The target was a thioredoxin domain-containing protein from Benincaseae.

Target sequence: MGNCWTKLFNSAQEDYREVQNVDSKNVHLITSMEKWEAKLLEATQDGKIVIANFSAHWCRPCKSMTPAYCELADKYTSMVFLAIDVDELAELSTSWDIKATPTFVFFKDGRQVDKLVGADKSDLQQKIAAMDESVIKSQS

Starting minibinder sequence: MPILSPEEAYQLLKAIEEGAEELGNLRLVAGFALGRLAYRHLKEAGIDPTPASMARYLEDALREGAYPEEQREYVEYAIEDLRRA

Modelled complex:
Amino acid sequence: MGNCWTKLFNSAQEDYREVQNVDSKNVHLITSMEKWEAKLLEATQDGKIVIANFSAHWCRPCKSMTPAYCELADKYTSMVFLAIDVDELAELSTSWDIKATPTFVFFKDGRQVDKLVGADKSDLQQKIAAMDESVIKSQS
Amino acid sequence: MPILSPEEAYQLLKAIEEGAEELGNLRLVAGFALGRLAYRHLKEAGIDPTPASMARYLEDALREGAYPEEQREYVEYAIEDLRRA
């Protein structure tokens, strides 16, 4: 079965007759509060950093970030990459005070430890690399 | 297509102003707030919320004067972003 993340964005891309077939097995589409809670608990038990990408399929800056997000997810396999549709999980977006998309929220032990608002590929990459380096140092 | 009620317009503008003050990015905040509102109204009306239908919803709202004149620019930015999406 394909990555639901790609199918969500394919609907928007088909309106423009462009196909960005970006697929990553390390990006987990969160469609329910139950799955959200389970993924955060699992990551906490495994000592993993979670990145939650709050986005919408109609959001042009979100669309531009999708290839980079999937590429980073494939590179940083020790971190957990989530995708949340703000229209599907509105209560979750409200509870984390999401006021713009895309917003990337970083979690460690169920606690927000960082946040990036907007579609800056370089800044996202730098924050992820810094988080990964931080984890490696604390384990040494 | 339904237009914004006066209360919806007020709450939308309040959210945009508060978010822009916090985040320093008016266009991004406006695009998010207006897009989510358009999405919700189209879904409630049984209309498929695509970038095109959402942009049309906002264009209709502009035409019918559902917002303060000084904030027309926010709606126009959201429409532009949706038309390019």
């Amino acid at each position: 079965m394909g990555n639901c993340w790609t199918k969500l964005f394919n609907s928007a891309q088909e309106d423009y007759r462009e196909v960005q077939n970006v697929d990553s097995k390390n990006v987990h589409l969160i469609t329910s509060m139950e799955k959200w809670e389970a993924k955060l608990l699992e990551a906490t038990q495994d000592g993993k950093i979670v990145i939650a990408n709050f986005s919408a399929h109609w959001c042009r800056p979100c669309k531009s970030m999708t290839p980079a997000y999937c590429e980073l997810a494939d590179k940083y396999t020790s971190m957990v990459f989530l995708a949340i549709d703000v229209d599907e999980l509105a209560e979750l977006s409200t509870s984390w005070d999401i006021k713009a998309t895309p917003t990337f929220v970083f979690f460690k032990d169920g606690r927000q430890v960082d946040k990036l608002v907007g579609a800056d590929k370089s800044d996202l990459q730098q924050k992820i690399a810094a988080m990964d380096e931080s984890v490696i140092k604390s384990q040494s | 297509m339904p237009i914004l009620s006066p209360e919806e317009a007020y709450q939308l503008l309040k959210a945009i102003e508060e978010g822009a003050e916090e985040l320093g990015n008016l266009r991004l905040v406006a695009g998010f707030a207006l897009g989510r509102l358009a999405y919700r109204h189209l879904k409630e009306a049984g209309i498929d919320p695509t970038p095109a239908s959402m942009a049309r919803y906002l264009e209709d709202a502009l035409r019918e004067g559902a917002y303060p004149e000084e904030q027309r620019e926010y709606v126009e930015y959201a429409i532009e972003d949706l038309r390019r999406a």

Every structure and binding effect described here was predicted by computation, not measured.

## Trial 1: Positions 19, 31, 73

Computationally, the binder carrying p.Gly19Ala, p.Gly31Asn and p.Glu73Arg bound comparably to the starting design, which remained the incumbent. In helix 1, Ala19 rested against target Lys99, which glycine had only grazed. Position 31 still just brushed target Trp58, and position 73 stayed off the interface.

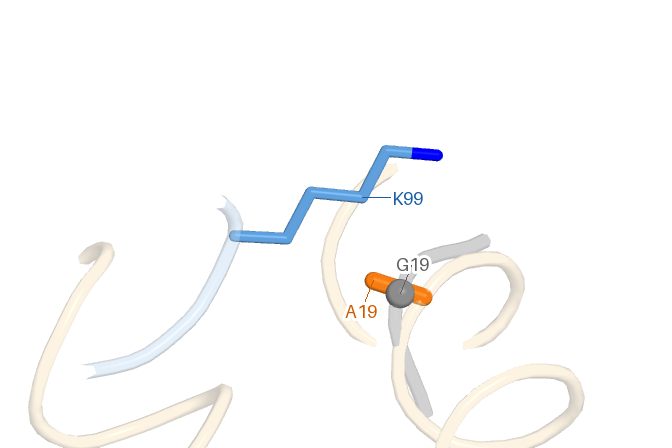
The p.Gly19Ala change beside target Lys99, with the old residue gray, the new orange and the target blue. Each close-up shows one of several predicted models, with close polar atoms joined by dashes; the description keeps to bonds found in a majority of the models.

## Trial 2: Positions 32, 36, 39

The predicted interface with p.Phe32Glu, p.Arg36Tyr and p.Tyr39Lys was far worse than the incumbent's. Along helix 2, Phe32 had covered target Val86 and Ile98 through Thr101, Arg36 had met target Trp58 and Val86, and Tyr39 had lain against target His57, Trp58 and Asp87. The variant could not be placed reliably, perhaps because charges replaced two well-packed rings.

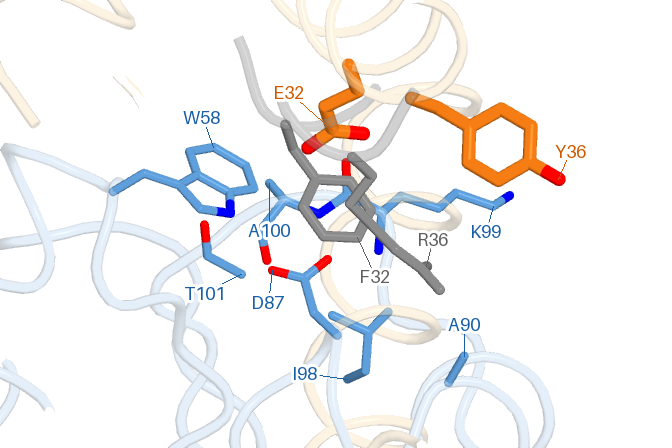
The p.Phe32Glu and p.Arg36Tyr changes overlaid on the incumbent's pose, near target Trp58 and Ile98.

## Trial 3: Positions 26, 44, 84

When p.Leu26Pro, p.Glu44Leu and p.Arg84Ser were tried, modelled binding held steady, and the incumbent stayed. In helix 4, Ser84 exchanged a like-charge contact with target Arg60 for a hydrogen bond. Target Lys99 gained a salt bridge to binder Glu18 but lost contact with binder Leu23. Positions 26 and 44 made no lasting contact.

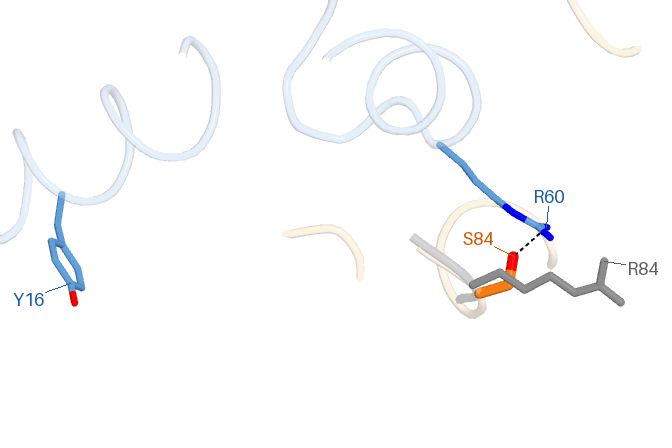
The p.Arg84Ser change with target Tyr16 and Arg60.

## Trial 4: Positions 22, 23, 54

Together, p.Glu22Leu, p.Leu23Val and p.Met54Glu greatly weakened predicted binding. Glu22 had formed a salt bridge with target Lys99, Leu23 had touched target Lys99 and Val117, and Met54 in helix 3 had leaned on target Trp58. No dependable pose emerged. A carboxylate probably suits that indole poorly, though no change was tested alone.

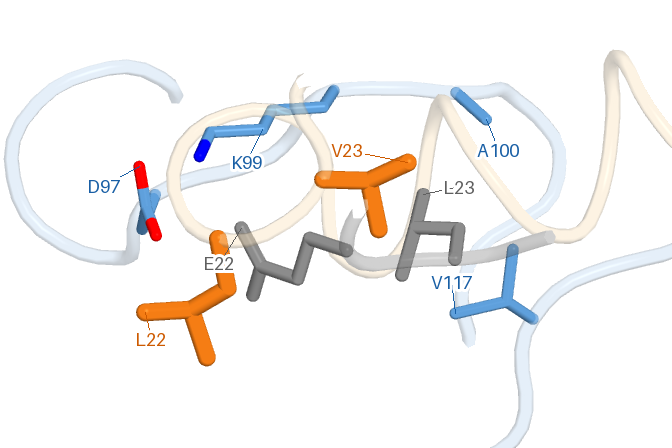
The p.Glu22Leu and p.Leu23Val changes overlaid on the incumbent's pose, near target Lys99 and Val117.

## Trial 5: Positions 10, 19, 84

With p.Tyr10Arg, p.Gly19Ala and p.Arg84Ala, the binder was expected to bind more avidly, and it became the incumbent. Ala84 kept contact with target Arg60 while removing a neighboring positive charge, plausibly easing repulsion. Ala19 settled against target Lys99, binder Leu28 gained contact with target Thr101, and position 10 stayed clear. Credit could not be assigned, especially as Ala19 and the loss of Arg84 had each appeared in a neutral trial.

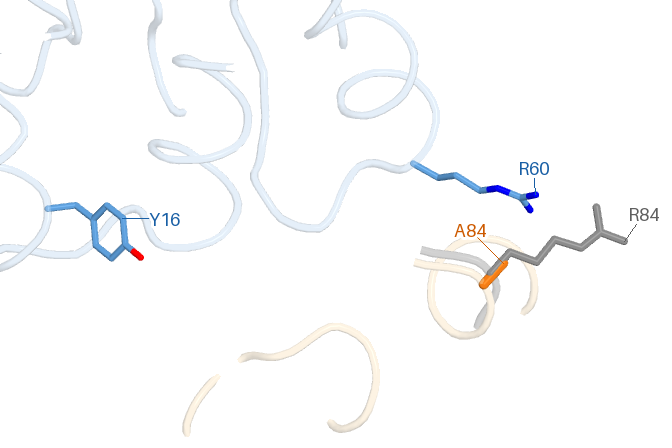
The p.Arg84Ala change with target Tyr16 and Arg60.

## Trial 6: Positions 28, 32, 36

Computationally, the binder carrying p.Leu28Thr, p.Phe32Arg and p.Arg36Lys bound far less favorably than the incumbent. Leu28 had nestled against target Pro61, Ala100 and Thr101, one helical turn from binder Phe32. The variant had no convincing placement, suggesting that this patch accommodated polar and charged replacements poorly.

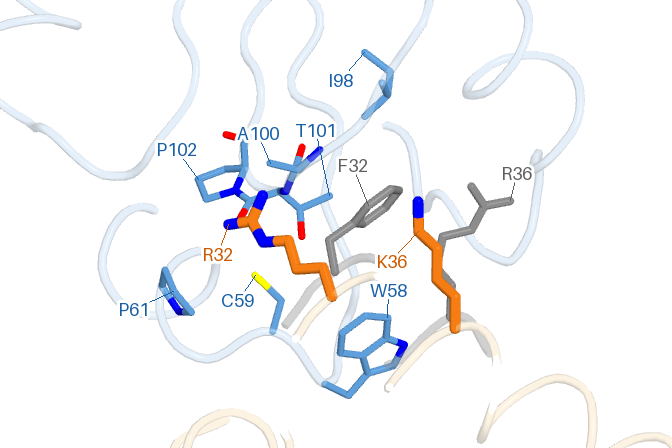
The p.Phe32Arg and p.Arg36Lys changes overlaid on the incumbent's pose, near target Trp58, Ala100 and Thr101.

## Trial 7: Positions 11, 34, 56

The predicted interface with p.Gln11Glu, p.Leu34Tyr and p.Arg56Asp was about equal to the incumbent's, and the changes were dropped. None of these positions steadily touched the target, before or after. Binder Arg36 lost contact with target Val86 at no apparent cost.

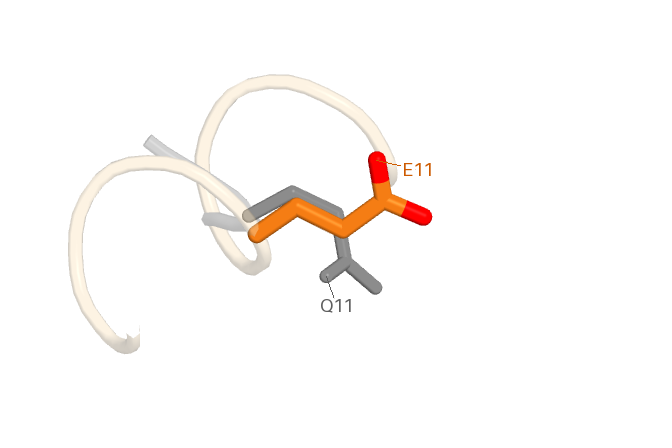
The p.Gln11Glu change, with no target residue near enough to draw.

## Trial 8: Positions 15, 28, 32

The changes p.Ala15Glu, p.Leu28Asp and p.Phe32Ala sharply weakened predicted binding. Ala32 still reached target Ala100 and Thr101, but no longer Val86, Ile98 or Lys99. Asp28 merely skimmed the surface leucine had covered, and position 15 stayed uninvolved. Lost hydrophobic packing probably outweighed a new hydrogen bond from binder Arg36 to the backbone of target Ile98.

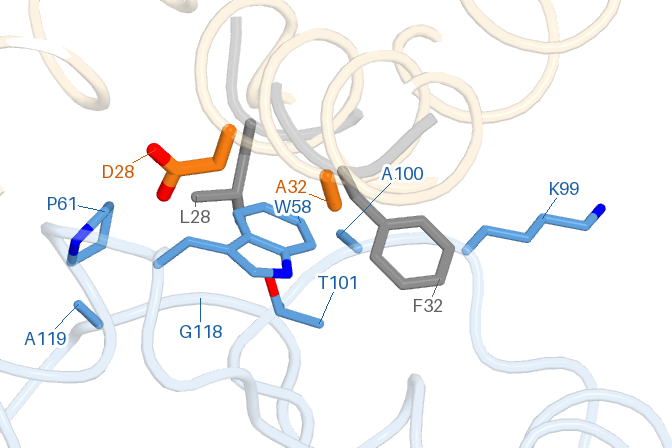
The p.Phe32Ala and p.Leu28Asp changes near target Pro61, Ala100 and Thr101.

## Trial 9: Positions 22, 28, 81

When p.Glu22Ala, p.Leu28Glu and p.Asp81Glu were tried, modelled binding dropped steeply. Ala22 gave up the salt bridge to target Lys99, and Glu28 made only glancing contacts around target Ala100. Glu81 gained a salt bridge to target Arg60, apparently too little to compensate, even with binder Phe32 intact.

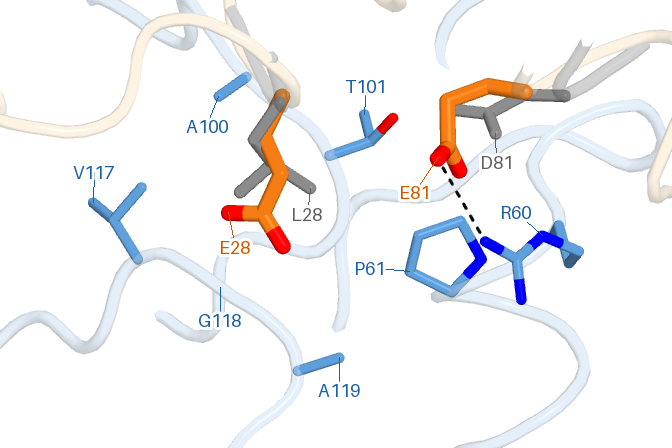
The p.Leu28Glu and p.Asp81Glu changes near target Arg60, Pro61 and Ala100.

## Trial 10: Positions 29, 32, 81

With p.Val29Glu, p.Phe32Met and p.Asp81Glu, the binder was expected to bind far less avidly. Val29 had only grazed target Lys99 and Ala100, as Asp81 had target Arg60, so Phe32 was the main contact altered. No trustworthy pose resulted. Flexible methionine may have been a poor substitute for a flat ring, or the nearby charge at 29 may have interfered.

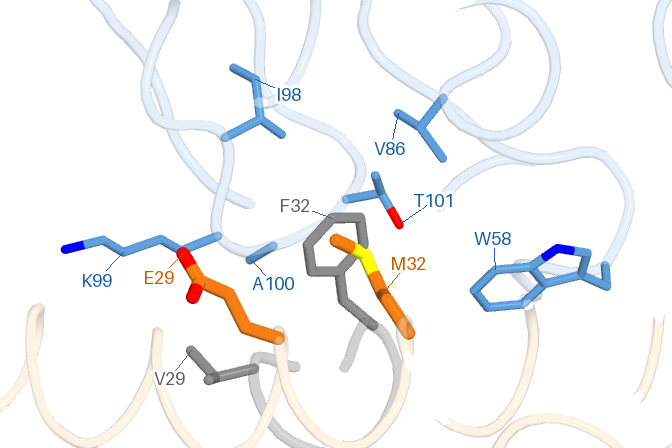
The p.Phe32Met and p.Val29Glu changes overlaid on the incumbent's pose, near target Val86, Lys99 and Ala100.

## Trial 11: Positions 29, 32, 39

Computationally, the binder carrying p.Val29Pro, p.Phe32Leu and p.Tyr39Arg bound far less favorably than the incumbent. Its placement was uncertain. It lacked the rings that had met target Ile98 and Trp58, and proline may also have distorted helix 2.

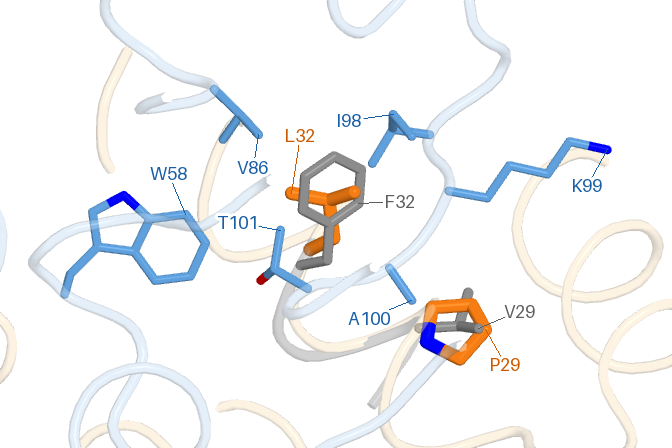
The p.Phe32Leu and p.Val29Pro changes near target Ile98, Lys99 and Ala100.

## Trial 12: Positions 23, 32, 51

The predicted interface with p.Leu23Ile, p.Phe32Leu and p.Pro51Val was far worse than the incumbent's. Leu23 had met target Val117, Phe32 the target's Ile98 loop, and Pro51 target Trp58. The new contacts could not be established. Since every replacement was nonpolar, shape probably mattered as well as hydrophobicity.

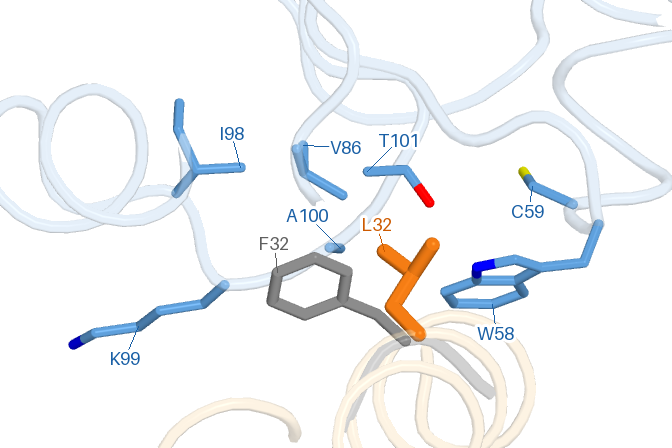
The p.Phe32Leu change overlaid on the incumbent's pose, near target Val86, Ile98 and Thr101.

## Trial 13: Positions 22, 39, 85

When p.Glu22Leu, p.Tyr39Asn and p.Ala85Val were tried, modelled binding fell sharply. The smaller Asn39 kept contact with target Asp87 but lost His57 and Trp58, while Leu22 forfeited the bridge to target Lys99. Binder Ala19, Leu23 and Leu28 also lost contacts, suggesting a wider loosening that Val85, now against target Arg60, did not offset.

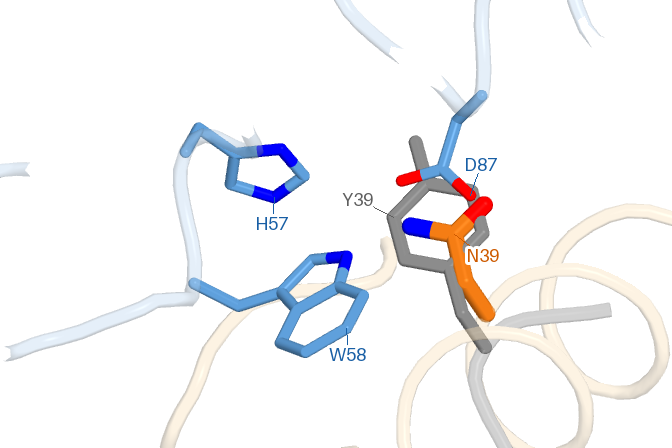
The p.Tyr39Asn change with target His57, Trp58 and Asp87.

## Trial 14: Positions 23, 36, 81

Together, p.Leu23Ser, p.Arg36Glu and p.Asp81Glu left predicted binding about unchanged and were not kept. Ser23 still met target Val117, and Glu36 still lay against target Trp58, though near the like charge of target Asp87. Binder Glu22 lost its salt bridge, and binder Phe32 lost contact with target Ile98. A salt bridge from Glu81 to target Arg60 may have balanced these losses.

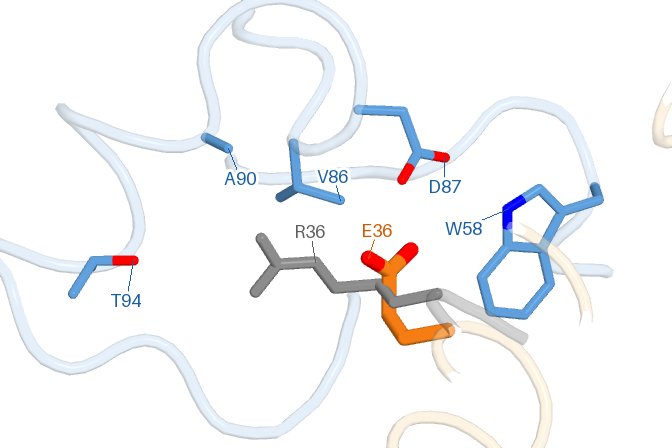
The p.Arg36Glu change near target Trp58, Val86 and Asp87.

## Trial 15: Positions 23, 28, 81

With p.Leu23Gln, p.Leu28Ala and p.Asp81Asn, the binder was expected to bind less avidly. Ala28 scarcely reached target Ala100 and Thr101 and lost Pro61, while binder Arg36 slipped off target Val86. Gln23 retained contact with target Val117, and Asn81 formed a backbone-to-backbone hydrogen bond with target Arg60. Reduced bulk at 28 seemed the likeliest cause.

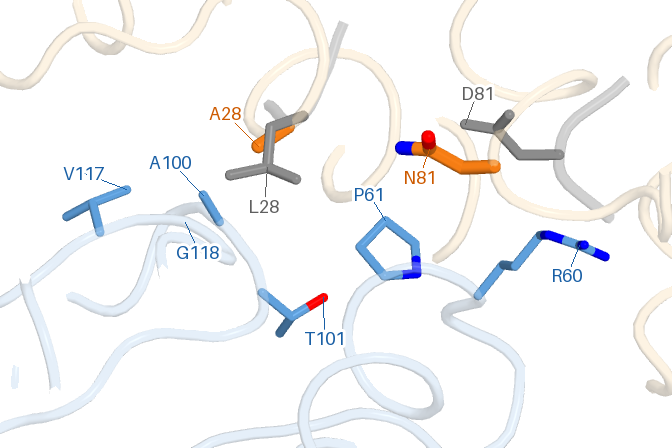
The p.Leu28Ala and p.Asp81Asn changes near target Arg60, Pro61 and Ala100.

## Trial 16: Positions 3, 60, 67

Computationally, the binder carrying p.Ile3Arg, p.Asp60Glu and p.Tyr67Phe bound more favorably than the incumbent and replaced it. Binder positions 3 and 67 lay in loops and 60 in helix 3. None steadily touched the target before or after, so contacts did not explain the gain.

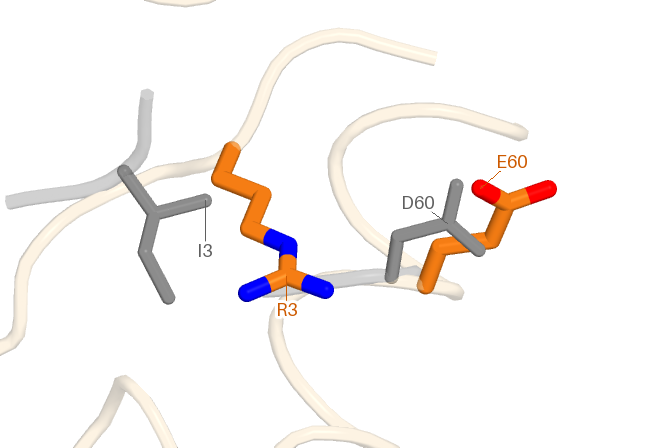
The p.Ile3Arg and p.Asp60Glu changes, with no target residue near enough to draw.

## The resulting design

The best design came from trial 16 and carried p.Ile3Arg, p.Tyr10Arg, p.Gly19Ala, p.Asp60Glu, p.Tyr67Phe and p.Arg84Ala. Its predicted binding was far better than the starting design's, and its interface was confidently modelled.

Final sequence: MPRLSPEEARQLLKAIEEAAEELGNLRLVAGFALGRLAYRHLKEAGIDPTPASMARYLEEALREGAFPEEQREYVEYAIEDLRAA

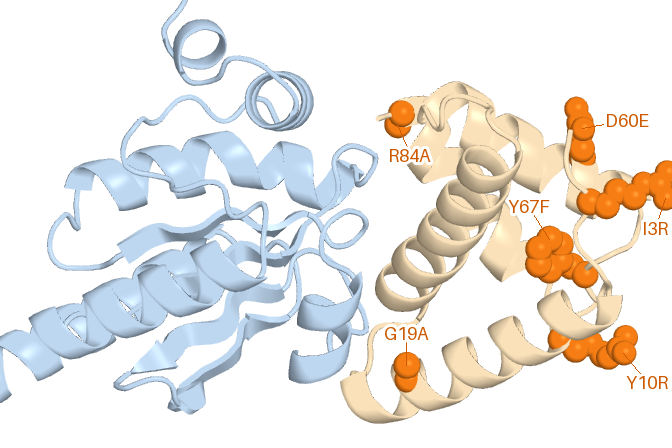
The whole final complex, with the target pale blue, the binder pale orange and side chains differing from the start as orange spheres.

The predictions favored bulky, uncharged side chains along helix 2: leucine at 28 against target Pro61, Ala100 and Thr101, phenylalanine at 32 against target Val86 and the Ile98 loop, and tyrosine at 39 against target His57 and Trp58. Every variant altering one of these fared worse, although always alongside other changes. Nonpolar Pro51, Met54 and Leu82 on the binder completed the packing around target Trp58, but their individual worth was not established.

At the edges, the favored design offered Ala19 and acidic Glu22 to target Lys99, and neutral Ala84 to target Arg60. Binder positions 23 and 36 appeared more tolerant, though the best design kept Leu23 on target Val117 and Arg36 salt-bridged to target Asp87. Overall, the predictions argued against shrinking or charging positions 28, 32 and 39, and against relying on a peripheral salt bridge to replace their packing.